Biochemist: The target is a DUF600 domain-containing protein from Comamonadaceae.

Target sequence: MEHPTPESQQLLLALCQALRQDPGLIAPGAAWHKLIVVGVQGKGHSRMYGYRFDAQGEDEAVSPDDGHAQDALRHLQQAMQAEHPAGRAWQACLIRLGSDGRFGVEFEYDNAQRWAVTPANYQQRVQEFAHMPV

Starting minibinder: SDALEDAAVERQLLRITKKIPKVKDEGKRKRLISLLEIIDESDNEEAEEEFAELAEEAIGEDRAEMKALAKKVRRMRRRRSR

The two are predicted to dock like this:
Amino acid sequence: MEHPTPESQQLLLALCQALRQDPGLIAPGAAWHKLIVVGVQGKGHSRMYGYRFDAQGEDEAVSPDDGHAQDALRHLQQAMQAEHPAGRAWQACLIRLGSDGRFGVEFEYDNAQRWAVTPANYQQRVQEFAHMPV
Amino acid sequence: SDALEDAAVERQLLRITKKIPKVKDEGKRKRLISLLEIIDESDNEEAEEEFAELAEEAIGEDRAEMKALAKKVRRMRRRRSR
């Protein structure tokens, strides 16, 4: 997101806060170093899954326990679409959260499956997430 | 909600997927991968039943739970196709 509006920036921060507060993604008291969340957002549906990594790089598949992160993601997509000169909505996003408070995000407009984890690509994709900087 | 249910299904698929490379029998390992792809791409109840049986046999998962998981994957796929 190269030139965020104040509204989109606030919605992105709200999304990151919702992700940090979701006990299904980050269990209370859990030791963690990095959280990778993939969101795929379409008309009338939302997909969200993630991987939590500890300081040793060990991964655990996680998913949200409440609807706040998915609601925040929907609101962010709507705001970004409204701001887009051609009215385009992104199809998928990848969110990186560090336990130190840093975060990053990337949006995919053309390939909803860009960050899909499948049985065929599992080992490669999870290693990519493990080495991905926040 | 449907979104939370789908997220839980995704997490279970990822958990199962992590176990597949540990299956020593190459034929069973490849078949499990193929069955998950079939279930994700089409309505195939025979594939769903075979997946549940093979997941029980090869990775020790509960058959009824795996059959329920396969059905939930079908529902999730159908929502994405609307």
């Amino acid at each position: 997101m190269e030139h965020p509006t104040p509204e989109s920036q606030q919605l992105l921060l709200a999304l990151c806060q919702a992700l940090r507060q979701d006990p299904g993604l980050i269990a209370p008291g859990a030791a963690w170093h990095k959280l990778i969340v993939v969101g795929v957002q379409g008309k009338g549906h939302s997909r969200m899954y993630g991987y939590r990594f500890d300081a040793q790089g060990e991964d655990e598949a996680v998913s949200p326990d409440d609807g706040h992160a998915q609601d925040a993601l929907r609101h962010l997509q709507q705001a970004m679409q409204a701001e887009h000169p051609a009215g385009r909505a992104w199809q998928a996003c990848l969110i990186r959260l560090g336990s130190d408070g840093r975060f990053g995000v990337e949006f995919e407009y053309d390939n909803a499956q860009r960050w899909a984890v499948t049985p065929a690509n599992y080992q490669q994709r999870v290693q990519e997430f493990a080495h991905m900087p926040v | 909600s449907d979104a939370l249910e789908d997220a839980a299904v995704e997490r279970q698929l990822l958990r199962i997927t992590k176990k597949i490379p540990k299956v020593k029998d190459e034929g069973k390992r490849k078949r499990l991968i193929s069955l998950l792809e079939i279930i994700d791409e089409s309505d195939n109840e025979e594939a769903e039943e075979e997946f549940a049986e093979l997941a029980e046999e090869a990775i020790g998962e509960d058959r009824a739970e795996m059959k329920a998981l396969a059905k939930k994957v079908r529902r999730m796929r159908r929502r994405r196709s609307r």

Structural biologist: All structures and effects on binding here are computed predictions rather than measurements.

Biochemist: The first step changes binder Leu4 to Glu and Ile33 to Leu. What happens?

Structural biologist: Leu4, in helix 1, rests on the target loop from Pro64 to Gly67, and Ile33, in helix 2, on target Pro119. The pair is predicted to weaken binding greatly. No reliable pose emerges, though glutamate may be repelled by the loop's Asp65 and Asp66.

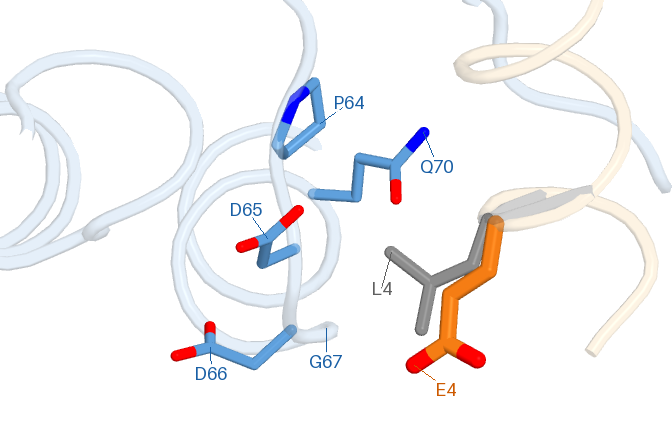
Leu4 to Glu overlaid on the parent pose near target Pro64 to Gly67, with the old side chain gray, the new orange and target residues blue. Each close-up shows one of several predicted models, with close polar atoms joined by dashes; the text follows the consensus of the predictions, so the two can differ.

Biochemist: What about Asp40 to Leu?

Structural biologist: Asp40, in helix 2, has no consistent partner on the target. This replacement is predicted to strengthen binding and enters the parent sequence. Leucine only grazes target Pro119, whose nonpolar ring probably prefers it to a charged neighbor.

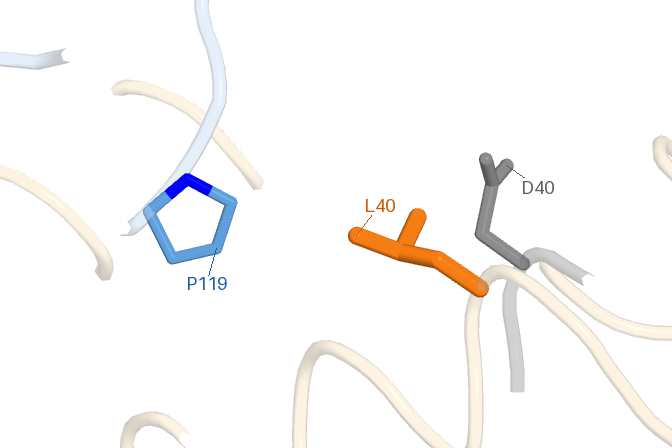
Asp40 to Leu beside target Pro119.

Biochemist: And Leu4 to Lys with Arg11 to Lys?

Structural biologist: Leu4 covers the target's Pro64 loop, while Arg11 lies along target Ala61, Val62 and Ser63. Binding is predicted to weaken sharply. The binder shifts, both lysines make only glancing contact, and binder Ala3 loses its hydrogen bond to target Gln70. Lost packing may explain it.

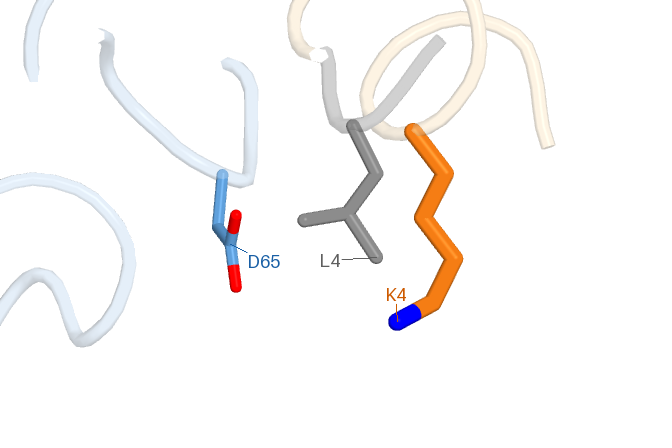
Leu4 to Lys near target Asp65, with the parent overlaid on the new pose.

Biochemist: How does Leu14 to Phe fare?

Structural biologist: Leu14 sits among target Tyr49, Tyr51, Ala61 and Val117. Phenylalanine is predicted to weaken binding severely. There is no dependable pose to explain why, though the ring may be hard to accommodate in this parent sequence.

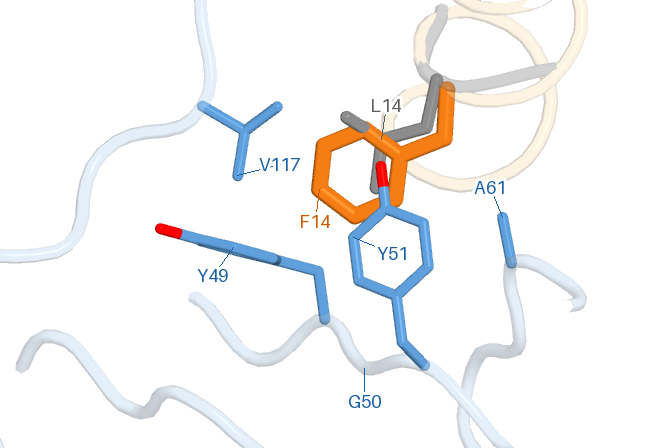
Leu14 to Phe overlaid on the parent pose among target Tyr49, Tyr51, Ala61 and Val117.

Biochemist: Suppose we take Leu14 to Met and Lys18 to Ile?

Structural biologist: Leu14 occupies that hydrophobic patch, and Lys18 forms a salt bridge with target Asp59 and leans on Tyr122. A large weakening of binding is predicted. The pose moves, methionine misses target Val117, and isoleucine cannot pair with Asp59. Either loss could matter.

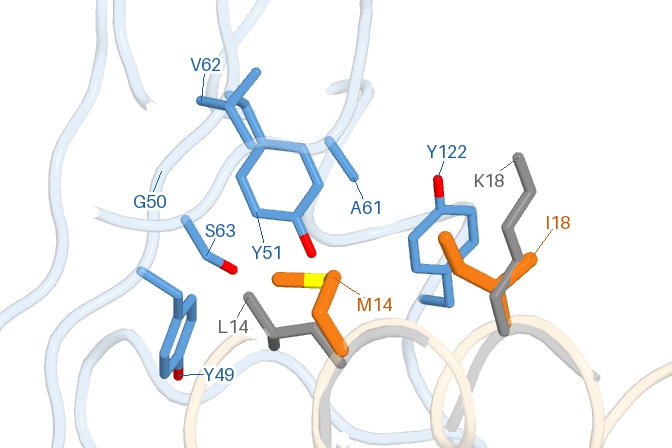
Leu14 to Met and Lys18 to Ile near target Tyr49, Tyr51, Ala61 and Tyr122, with the parent overlaid on the new pose.

Biochemist: What if Ala7 to Arg accompanies Lys18 to Ile?

Structural biologist: Ala7 lies against target Pro64, and Lys18 pairs with target Asp59. This step is predicted to weaken binding greatly and yields no trustworthy pose. Crowding by arginine and removal of the lysine's charge are both plausible causes.

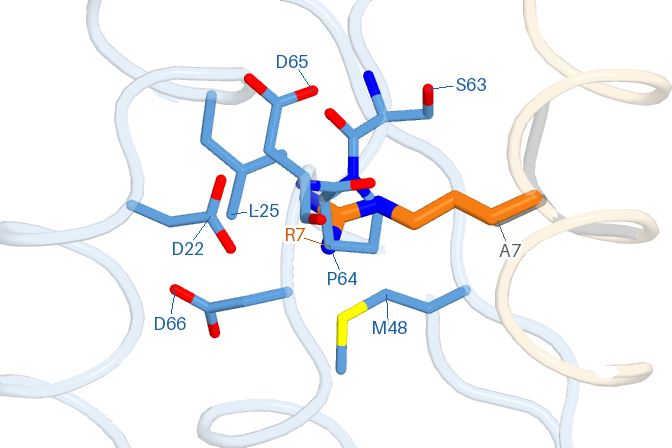
Ala7 to Arg overlaid on the parent pose near target Met48 and Ser63 to Asp66.

Biochemist: Next, Arg15 to Ile and Arg80 to Tyr?

Structural biologist: Arg15 brushes target Ala61, while Arg80, in helix 4, meets target His45 and Arg47. Together the replacements are predicted to strengthen binding, and both are kept. Each retains its partners, and binder Glu10 settles against target Tyr49. Tyrosine probably relieves repulsion between two arginines, though its contribution isn't isolated.

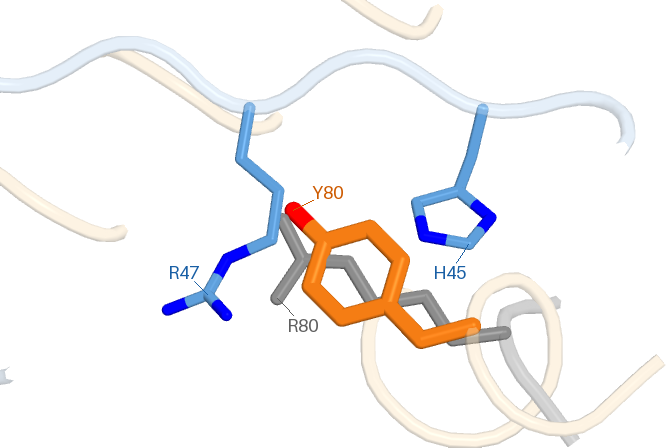
Arg80 to Tyr beside target His45 and Arg47.

Biochemist: What does Ala3 to Val do?

Structural biologist: Ala3 hydrogen-bonds through its backbone to target Gln70. Valine is predicted to weaken binding. Packing against Gln70 takes the place of that bond, and binder Leu4 loses target Pro64, suggesting that the branched side chain disturbs this end of the helix.

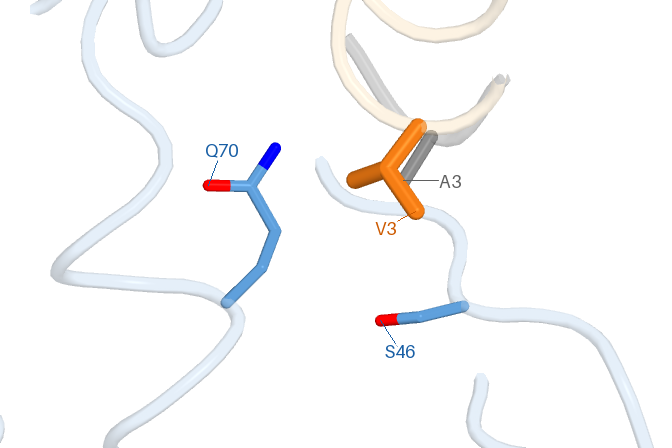
Ala3 to Val near target Ser46 and Gln70.

Biochemist: And Ala3 to Leu with Leu14 to Ile?

Structural biologist: Ala3 holds target Gln70, and Leu14 fills the hydrophobic patch. The prediction is much weaker binding. Leu3 touches target Ser46 and Gln70 without the hydrogen bond, while Ile14 trades target Tyr49 for Tyr122. Shape may matter here beyond hydrophobicity alone.

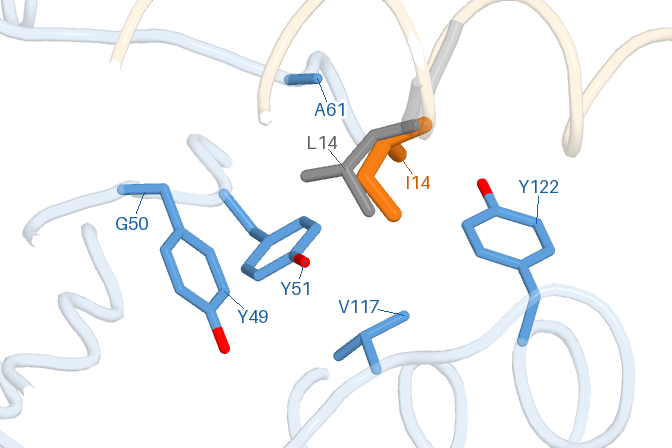
Leu14 to Ile among target Tyr49, Tyr51, Ala61, Val117 and Tyr122.

Biochemist: How about Glu10 to Asp and Pro21 to Trp?

Structural biologist: Glu10 forms a salt bridge with target Arg47 and touches Tyr49, while Pro21 meets target Gln123. This step is predicted to strengthen binding, so both replacements join the parent sequence. Asp10 keeps the same partners. Trp21 lies against target Tyr122 and Gln123 and hydrogen-bonds to the Pro119 backbone, and binder Arg11 gains a salt bridge with target Glu60. The broad indole ring plausibly helps, but the shorter acid may contribute too.

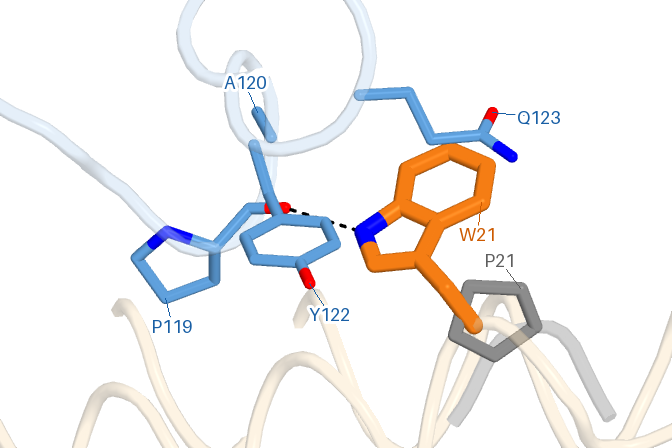
Pro21 to Trp beside target Pro119, Ala120, Tyr122 and Gln123.

Biochemist: What follows from Arg11 to Met with Leu14 to Phe?

Structural biologist: Arg11 pairs with target Glu60 and runs along Ala61 to Ser63, beside the patch under binder Leu14. Predicted binding is essentially unchanged, and the parent sequence stays. Methionine preserves the packing, and phenylalanine reaches all four of leucine's partners. Tolerance of that ring apparently depends on context, whether Met11 or the replacements adopted in between.

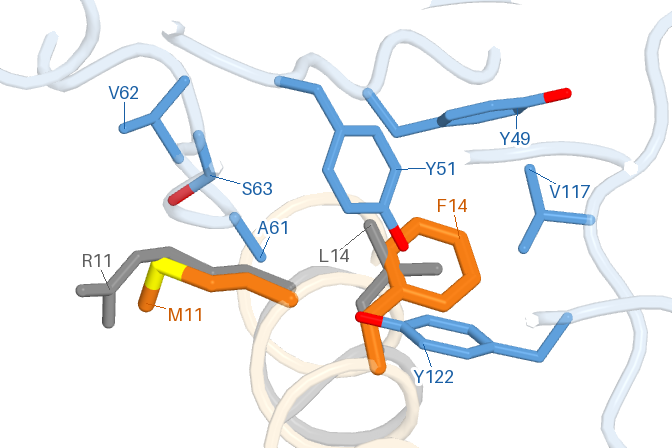
Leu14 to Phe and Arg11 to Met near target Tyr49, Tyr51, Ala61 to Ser63 and Val117.

Biochemist: Then Ala3 to Gly and Ala7 to Val?

Structural biologist: The alanines make backbone hydrogen bonds to target Gln70 and Ser63 respectively, and Ala7 also touches target Pro64. Binding is predicted to weaken. Valine adds contact with target Arg47 and Met48, but both bonds disappear. Glycine and valine also favor helices less than alanine does, which may contribute.

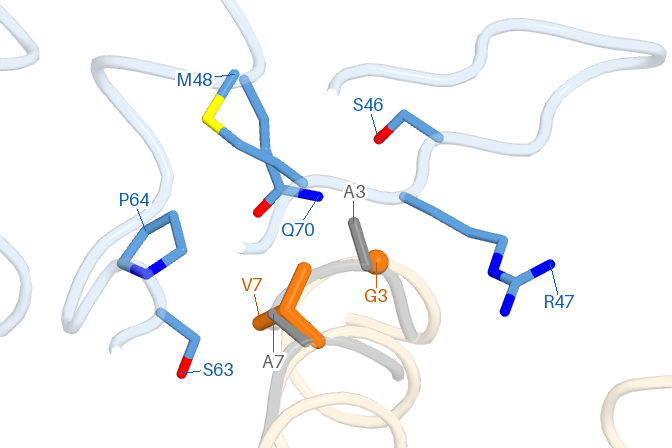
Ala7 to Val and Ala3 to Gly near target Ser46 to Met48, Ser63, Pro64 and Gln70.

Biochemist: What about Lys18 to Thr with Leu40 to His?

Structural biologist: Lys18 engages target Asp59 and Tyr122, and Leu40 now rests on target Pro119. These replacements are predicted to weaken binding substantially. Threonine hydrogen-bonds to Tyr122 but gives up the salt bridge, histidine scarcely reaches Pro119, and binder Arg11 loses target Glu60 and Ala61. One new bond probably cannot offset all that.

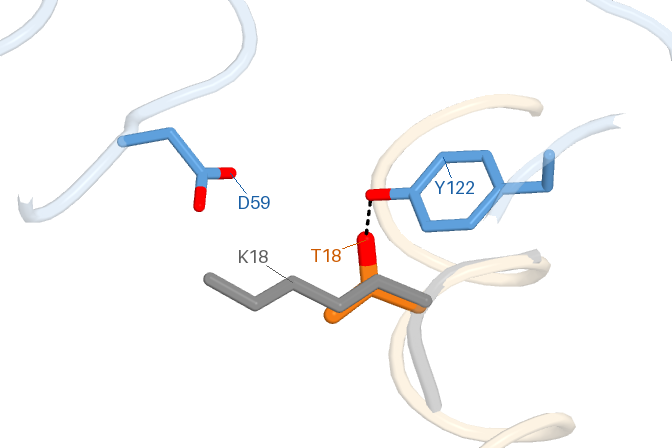
Lys18 to Thr near target Asp59 and Tyr122.

Biochemist: And Leu4 to Thr with Trp21 to Gln?

Structural biologist: Leu4 covers target Pro64 to Asp66, while Trp21 meets target Pro119, Tyr122 and Gln123. Weaker binding is predicted. Threonine only skims the loop, whereas glutamine retains tryptophan's partners and hydrogen bond. Both offer less nonpolar surface, so either could be responsible.

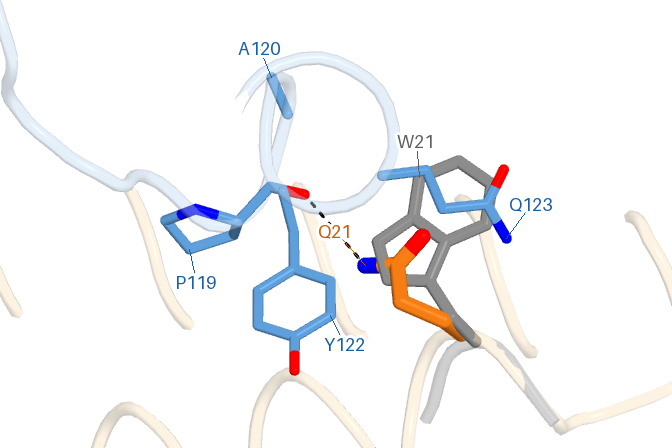
Trp21 to Gln beside target Pro119, Ala120, Tyr122 and Gln123.

Biochemist: What does Arg11 to Lys do by itself?

Structural biologist: Besides packing along target Ala61 to Ser63, Arg11 bonds to target Glu60 and the Ala61 backbone. Binding is predicted to hold steady, and lysine isn't adopted. It keeps only the packing, so the polar bonds seem dispensable. That points toward Leu4 to Lys as the trouble in the earlier pair, although the parent sequence differed.

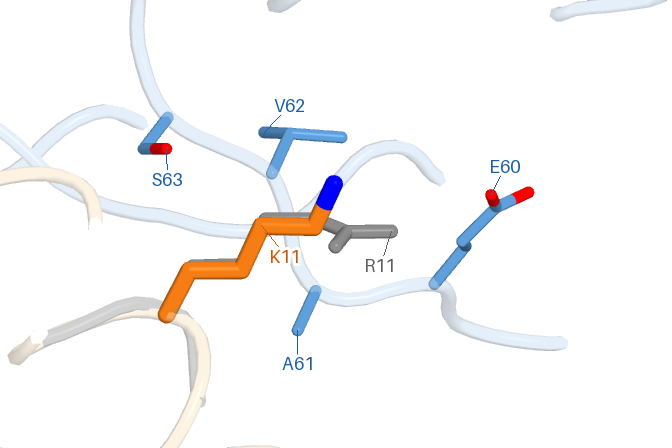
Arg11 to Lys along target Glu60 to Ser63.

Biochemist: How do Leu14 to Ala and Ile33 to Trp fare?

Structural biologist: Leu14 spans the hydrophobic patch, and Ile33 touches target Pro119 and Ala120. The combination is predicted to weaken binding markedly. Alanine reaches only target Tyr51, and tryptophan finds no new partner. An underfilled patch is a likely cause, though binder Glu37, near the tryptophan, also loses its hydrogen bond to target Ala120.

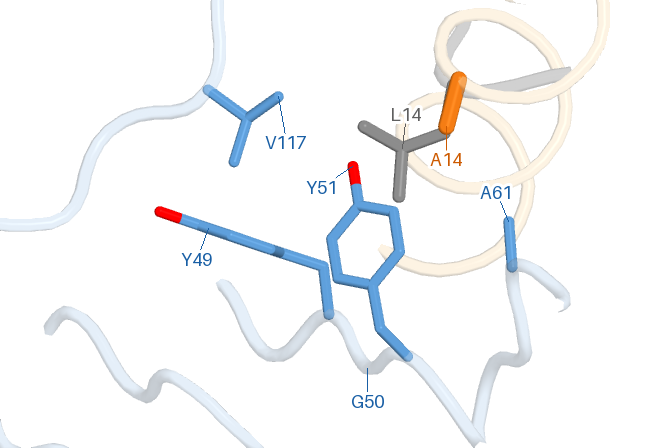
Leu14 to Ala among target Tyr49, Tyr51, Ala61 and Val117.

Biochemist: What about Ala3 to Arg and Tyr80 to Ile?

Structural biologist: Ala3 bonds to target Gln70, and Tyr80 lies on target His45 and Arg47, hydrogen-bonding to the latter. Little change in binding is predicted, so neither is kept. Arg3 bonds to the target's Gly67 backbone and pairs with its Asp71, but approaches its positive Arg74. Isoleucine retains the packing without the hydrogen bond. Gains and losses may cancel.

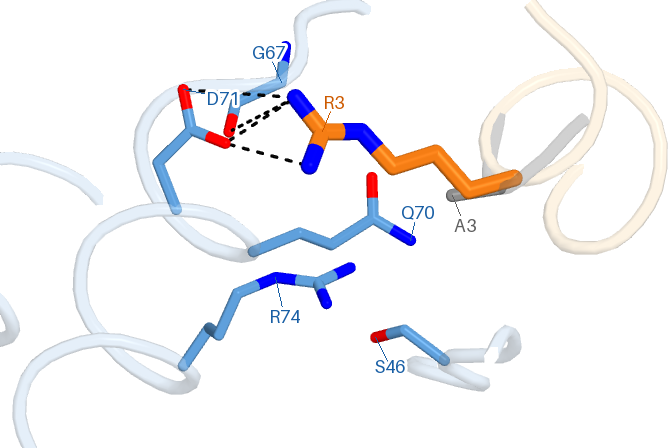
Ala3 to Arg near target Gly67, Gln70, Asp71 and Arg74.

Biochemist: And Arg11 to Phe?

Structural biologist: Arg11 follows the target from Glu60 to Ser63. Phenylalanine leaves predicted binding about level, and the parent sequence stands. The ring still covers target Ala61 to Ser63, as methionine and lysine do, suggesting that packing matters more than charge here.

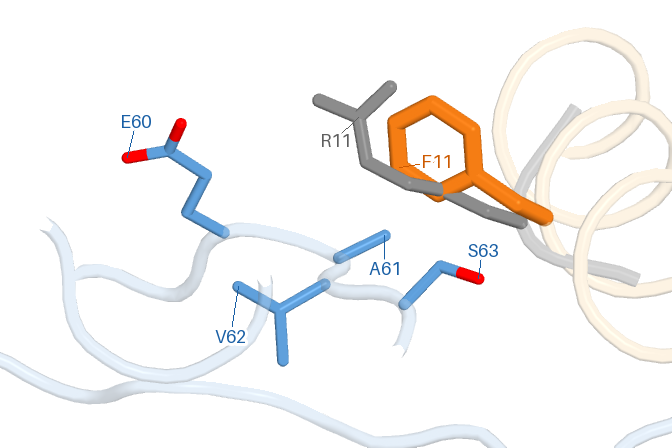
Arg11 to Phe along target Glu60 to Ser63.

Biochemist: Which design comes out best overall?

Structural biologist: The one carrying Glu10 to Asp, Arg15 to Ile, Pro21 to Trp, Asp40 to Leu and Arg80 to Tyr. Its interface is confidently modelled, and it is predicted to bind far more strongly than the starting design.

Its sequence: SDALEDAAVDRQLLIITKKIWKVKDEGKRKRLISLLEIILESDNEEAEEEFAELAEEAIGEDRAEMKALAKKVRRMRRRYSR

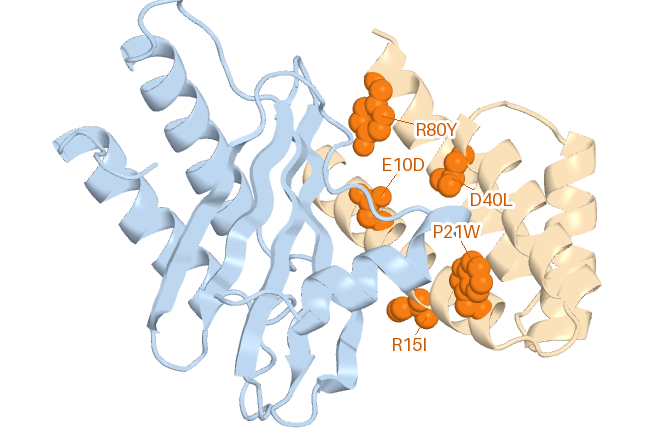
The whole final complex, with the target pale blue, the binder pale orange and side chains that differ from the start as orange spheres.

Biochemist: So what does this target want from a binder?

Structural biologist: The predictions favor an interface carried mainly by helix 1, with Leu4 on the target's Pro64 loop and Leu14 in the patch around target Tyr49 and Tyr51. Alanine suits binder positions 3 and 7, where the backbone makes hydrogen bonds. An acid at 10 complements target Arg47, lysine at 18 complements target Asp59, and position 11 accepts several large side chains.

Around target Pro119 to Gln123, they favor the binder's Trp21 with nonpolar support from Ile33, Leu36 and Leu40. An uncharged residue at binder position 80 appears to suit target Arg47.

They disfavor polar residues at 4, shrinking or beta-branching at 14, valine at 3, larger residues at 7 and losing the charge at 18, while phenylalanine at 14 depends on its surroundings. Most of these preferences come from paired replacements, so the share of any single position remains an inference.